The target is a YlxR domain-containing protein from Bacillota.

Target sequence: MKVKKIPQRSCIGCGTKKDKKDLIRIVRTPDGDIVLDRTGKKAGRGAYVCDDPSCIQKAFASKSLERAFDIPVSKECKDALLEELKKS

Starting nanobody, numbered sequentially along the chain: EVQLVESGGGLVQPGGSLTLSCAASGFTFDDYDMAWYRQAPGKKRELVAYITSEGNTGYMKSVKGRFTISRDNAKNSVYLQMNSLRAEDTAVYYCAAFDGYIGRDYWGQGTLVTVSS

All structures here are predictions, and every binding outcome is inferred from them rather than measured.

## Design 1: E54Y

In CDR2 of the starting binder, our first reference, E54 forms a salt bridge with target K20. Replacing it with tyrosine is predicted to diminish binding, so the glutamate stays. The variant cannot be placed reliably on the target, which leaves its contacts unknown. A plausible cause is that a neutral ring cannot balance the lysine's charge.

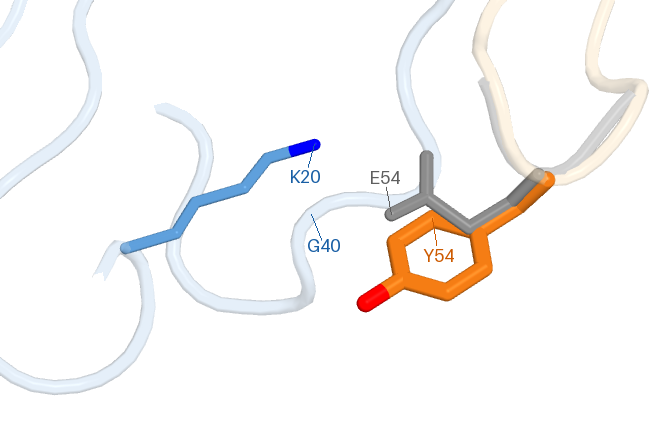
E54Y laid onto the reference pose near target K20 and G40, with the old side chain gray, the new one orange and target residues blue. Only one of the repeated predictions is pictured each time, with dashes for its possible hydrogen bonds; a bond that most other predictions lack is treated as absent in the text.

## Design 2: G103Q

Binder G103, in CDR3, has no lasting contact with the target. With glutamine here, predicted affinity rises, and this design becomes the reference.

Q103 hydrogen bonds to target S10 and to the backbone of S10 and C11, while resting against S10 and I12. The neighboring loop contacts reorganize: binder G100 and Y101 gain backbone hydrogen bonds to target S10, while binder D99 loses its bond to target R9 and some packing by binder Y101 and I102 disappears. The long amide side chain probably helps fasten CDR3 along this target strand.

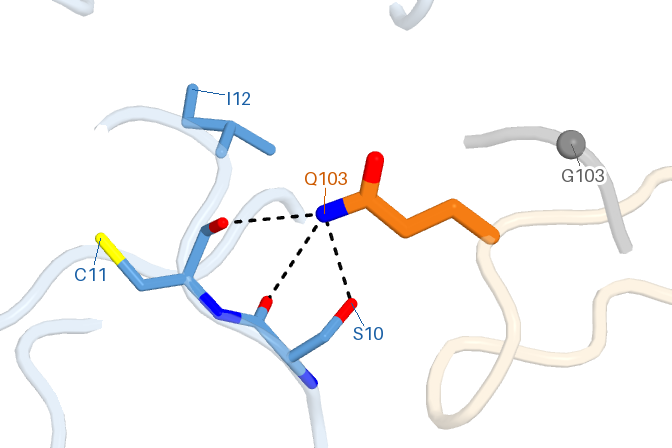
G103Q with target S10, C11 and I12.

## Design 3: T28N

Asparagine replaces T28, a CDR1 residue with no consistent partner on the target. Predicted affinity is essentially unchanged, and the mutation is not kept. N28 finds no partner either, so this exchange of small polar residues seems to matter little to the interface.

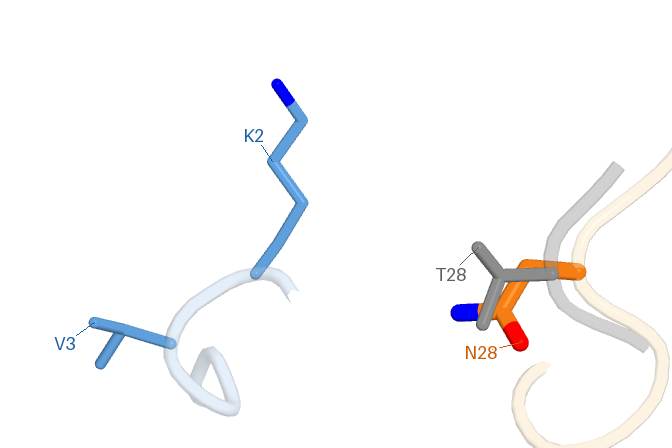
T28N with target K2 and V3.

## Design 4: Q103T

Binder Q103, which engages target S10, C11 and I12, becomes threonine. The change is expected to reduce affinity, and the reference keeps glutamine. T103 makes no persistent contact, and binder G100 loses its backbone bonds to target S10. Polarity alone appears insufficient: threonine can form hydrogen bonds, but is probably too short to reach the strand.

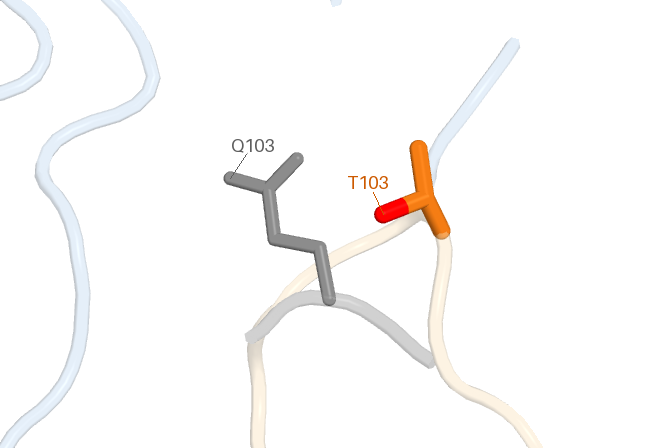
Q103T with the old binder laid onto the new pose and no target residue near enough to draw.

## Design 5: F98W

F98 in CDR3 lies against target R45. Enlarging it to tryptophan is predicted to destabilize the complex, so phenylalanine remains.

W98 still meets that arginine and adds a hydrogen bond to the backbone of target G46, while binder Y37 gains one to target R45. However, packing is lost between binder L47 and target R28, and between binder Q103 and target S10. The larger ring may gain locally at the expense of the wider fit.

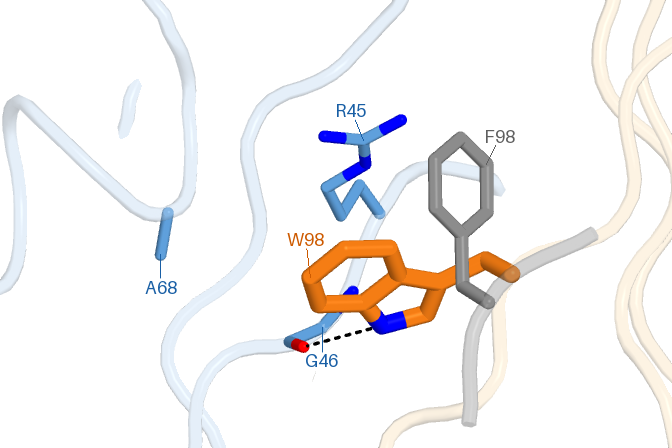
F98W with target R45, G46 and A68.

## Design 6: D105L

Leucine replaces D105, the CDR3 residue that forms a salt bridge with target R45. Predicted affinity falls, and the reference stands. L105 only grazes the arginine, and the binder's own R45, in the framework, loses its salt bridge to target D70. A negative charge at position 105 likely helps hold this arginine-containing region together.

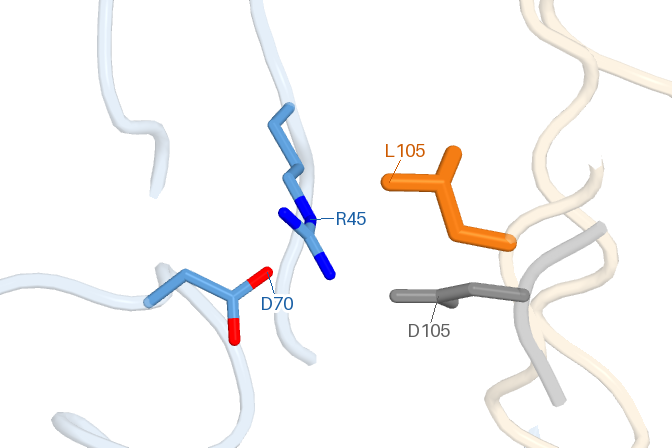
D105L with target R45 and D70.

## Design 7: Y50K

Y50 in CDR2 rests on target G44 and R45 and hydrogen bonds to the backbone of that glycine. Lysine in its place is predicted to diminish binding sharply and is not retained. No dependable bound arrangement emerges. We can only infer that a flexible, positively charged chain is a poor replacement for a packing surface beside an arginine.

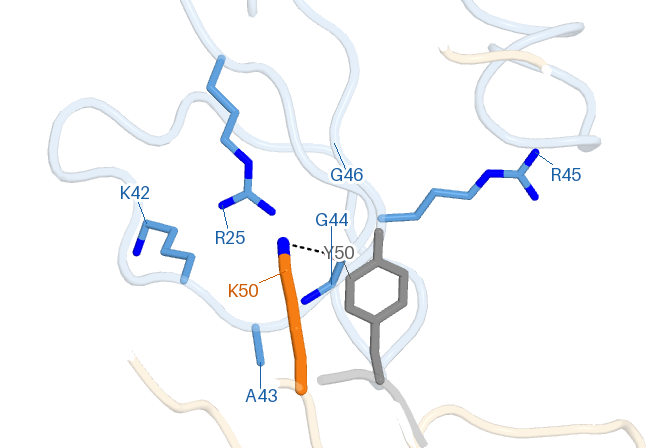
Y50K with target R25 and the stretch from K42 to G46.

## Design 8: G100I

G100 in CDR3 uses its backbone to hydrogen bond with target S10. Mutation to isoleucine is expected to reduce affinity, leaving the reference as it is.

The binder shifts on the target, and the I100 backbone bonds to target K20 instead. Binder Y50 and T52 gain packing against target A43, but the framework loses contacts with target R28 and D70. A branched, nonpolar side chain may be hard to accommodate where the glycine sat.

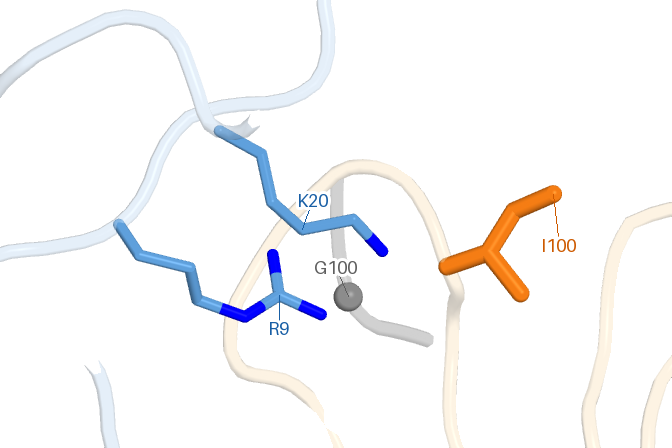
G100I near target R9 and K20, with the old binder laid onto the new pose.

## Design 9: T57V

T57 in CDR2, which only brushes target A43, becomes the similarly shaped valine. Predicted binding holds about level, and the mutation is left behind. V57 is just as marginal a contact, suggesting that the threonine hydroxyl contributes little.

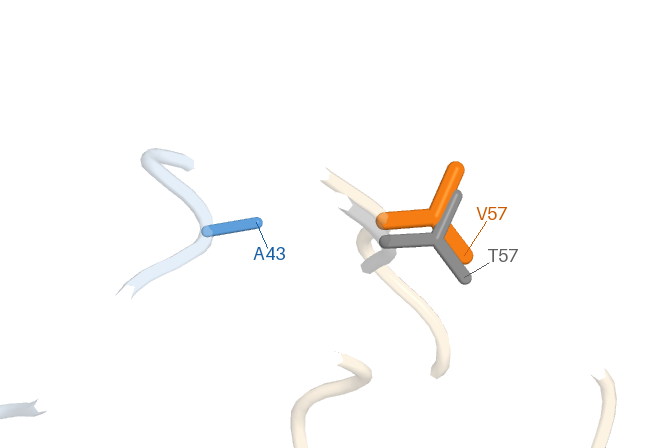
T57V beside target A43.

## Design 10: D33W

D33 in CDR1 makes only light contact with target R9 and R25 in the reference, although it forms a salt bridge with R25 in the starting complex. Tryptophan here is predicted to destabilize the complex severely, so aspartate is retained.

The variant has no trustworthy pose. Removing an acid near target arginines while adding a large ring may spoil both charge balance and fit. A lightly contacting residue is not necessarily free to change.

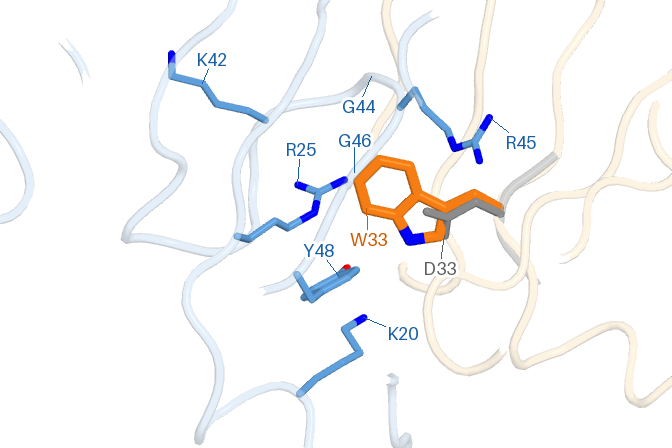
D33W laid onto the reference pose, with target residues including K20, R25, R45 and Y48.

## Design 11: G100N

Binder G100, bonded through its backbone to target S10, now becomes asparagine. This is predicted to boost binding, and the new reference carries G100N+G103Q.

N100 preserves the backbone bonds, adds a hydrogen bond to the backbone of target G46 and settles against target Y48. Binder Y101 also gains packing with target R9. Unlike isoleucine, the compact amide seems to fit the available space and find a polar partner there.

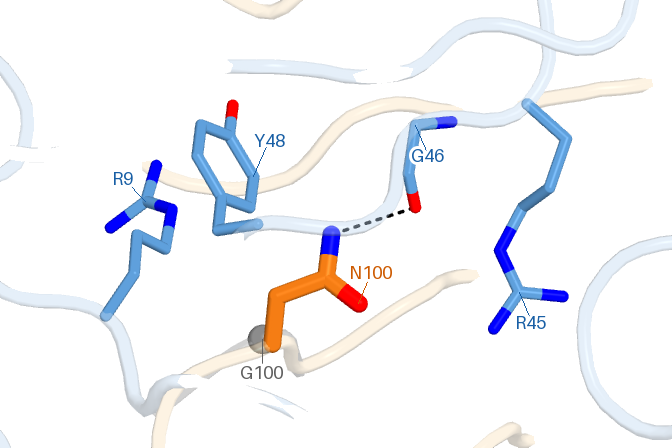
G100N with target R9, R45, G46 and Y48.

## Design 12: Y50I

In the current reference, binder Y50 covers target A43, G44 and R45 and hydrogen bonds to the G44 backbone. Isoleucine is expected to enhance affinity, making Y50I+G100N+G103Q the reference.

I50 gives up the hydrogen bond but still sits against target G44 and R45, and binder N100 gains contact with target R9. Taken with the lysine result, this suggests that snug, uncharged packing matters more here than the tyrosine hydroxyl.

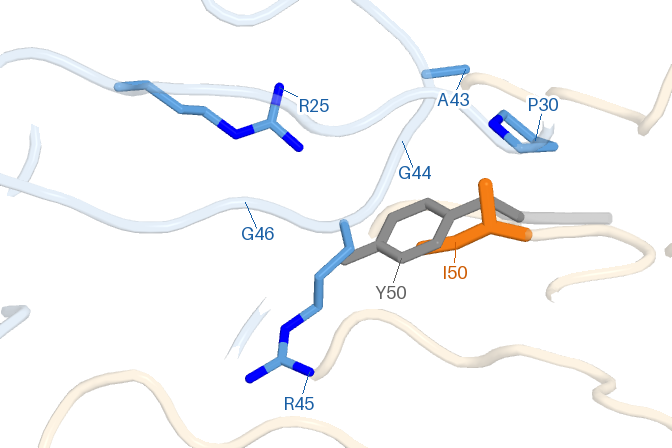
Y50I with target R25, P30 and the stretch from A43 to G46.

## Design 13: F98E

Glutamate replaces binder F98, whose ring lies against target R45. Predicted affinity falls steeply, and the mutation is discarded.

Despite its opposite charge, E98 hardly reaches the arginine. Salt bridges from binder D31 to target R9 and from binder R45 to target D70 also disappear. The ring probably provides a broad supporting surface that a carboxylate cannot.

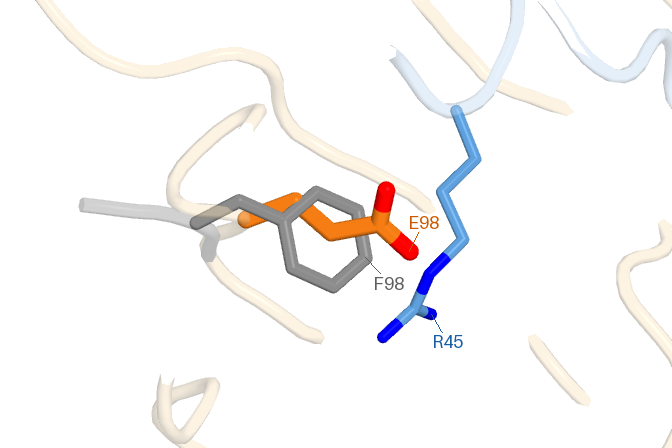
F98E beside target R45, with the old binder laid onto the new pose.

## Design 14: Y101E

Y101 in CDR3 touches target Q8, R9 and K17, and its backbone bonds to target S10. Glutamate leaves predicted affinity about the same, so the reference keeps tyrosine.

E101 retains the backbone bond and the packing with target Q8 and K17, and adds a salt bridge to that lysine. Meanwhile, binder D33 loses its bridge to target R25, and binder N100 its contact with target R9. The gains and losses may simply cancel.

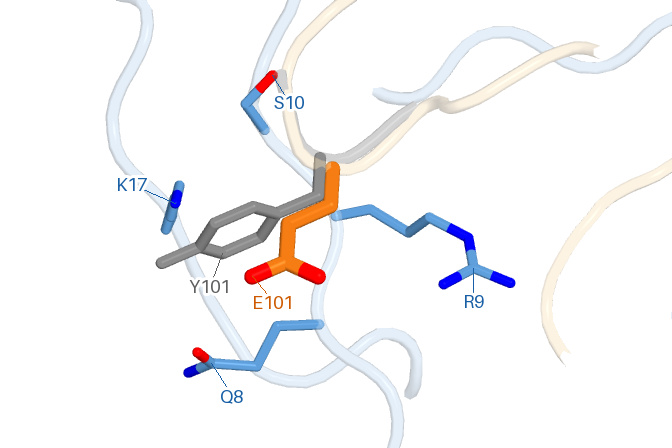
Y101E with target Q8, R9, S10 and K17.

## Design 15: Y59W

Y59 in CDR2 skims target P30 and D31. Tryptophan is expected to have little effect on affinity and is not adopted. The larger ring makes the same glancing contacts, apparently without using its extra surface.

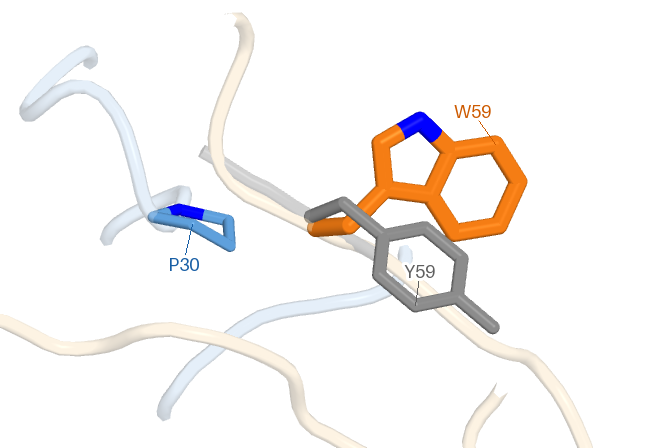
Y59W beside target P30.

## Design 16: Y59F

Phenylalanine removes the hydroxyl from binder Y59, at the fringe of target P30 and D31. The predicted stability of the complex is much the same, and tyrosine stays. F59 remains peripheral, which likely explains why these aromatic residues are interchangeable.

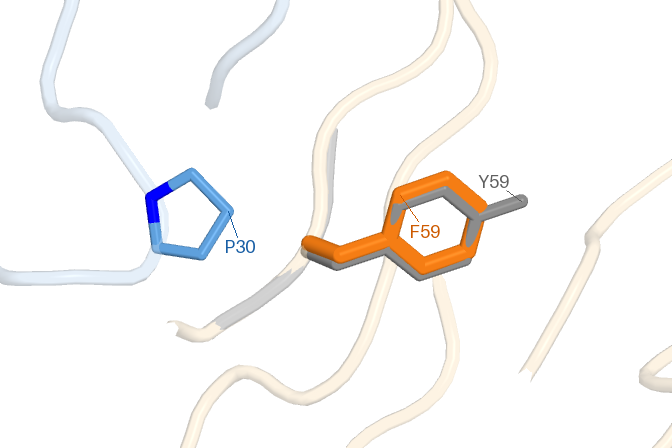
Y59F beside target P30.

## Design 17: N100W

Binder N100 contacts target R9 and Y48 and hydrogen bonds with target S10 and G46. Tryptophan is predicted to diminish binding greatly, so asparagine remains.

W100 keeps the backbone bonds to target S10 and spreads across target R9, R45, G46 and Y48. However, the hydrogen bond to G46 is gone, and binder Y101 loses its packing with target R9. As with isoleucine, hydrophobic bulk seems unsuited to this polar site, even when it touches more of the target.

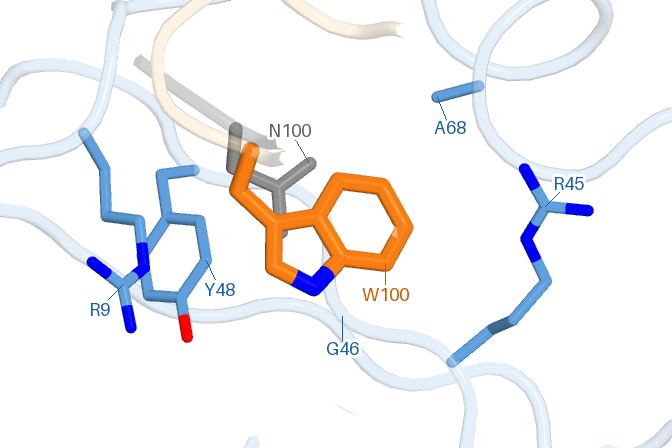
N100W with target R9, R45, G46, Y48 and A68.

## Design 18: F98L

Binder F98, the aromatic partner of target R45, becomes leucine. This is expected to reduce affinity substantially, and the reference is unchanged.

L98 still contacts the arginine, and nearby CDR3 residues gain hydrogen bonds. Yet, as with glutamate, the salt bridges to target R9 and D70 and the packing against target R28 are lost. Hydrophobicity alone appears inadequate. A flat ring may be needed for a cation–π interaction with the arginine, with phenylalanine fitting better than the larger tryptophan.

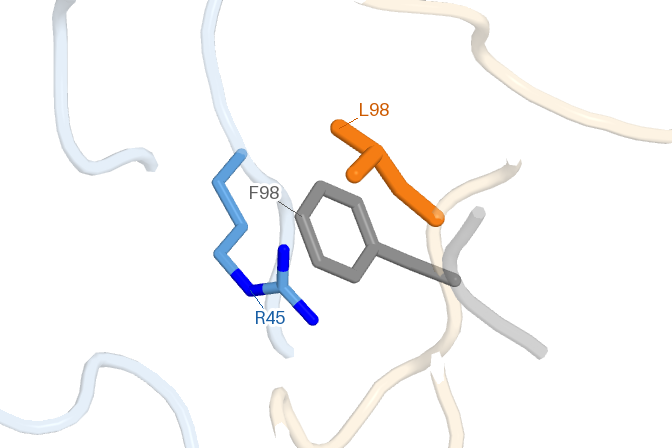
F98L beside target R45.

## The final design

The best design overall is Y50I+G100N+G103Q. Its predicted affinity is far above that of the starting nanobody, and its interface is modelled with confidence.

Final sequence: EVQLVESGGGLVQPGGSLTLSCAASGFTFDDYDMAWYRQAPGKKRELVAIITSEGNTGYMKSVKGRFTISRDNAKNSVYLQMNSLRAEDTAVYYCAAFDNYIQRDYWGQGTLVTVSS

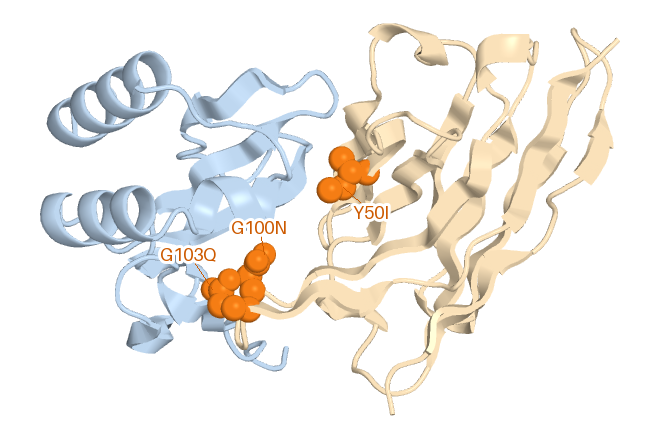
The whole final complex, with the target pale blue, the binder pale orange and the side chains of Y50I+G100N+G103Q as orange spheres.

## What this target wants from a binder

The predictions favor a CDR3 that hydrogen bonds along the target strand around S10. A compact amide at binder position 100 also reaches target G46 and Y48, while position 103 benefits from the longer reach of glutamine. Between them, position 101 contributes a backbone bond and accepts either tyrosine or glutamate.

Around target R45, the preferred binder residues are phenylalanine at 98, an acid at 105 and a compact hydrophobic side chain, isoleucine, at 50. Complementary charges complete the interface: binder D31, D33 and E54 pair with target R9, R25 and K20, respectively, and binder R45 pairs with target D70. The conservative changes tried at binder positions 28, 57 and 59 make little difference.

In the binder, the predictions argue against lysine at 50, hydrophobic bulk at 100, a short side chain at 103, enlarging or removing the ring at 98, and trading the acids at 33, 54 or 105 for bulky neutral residues.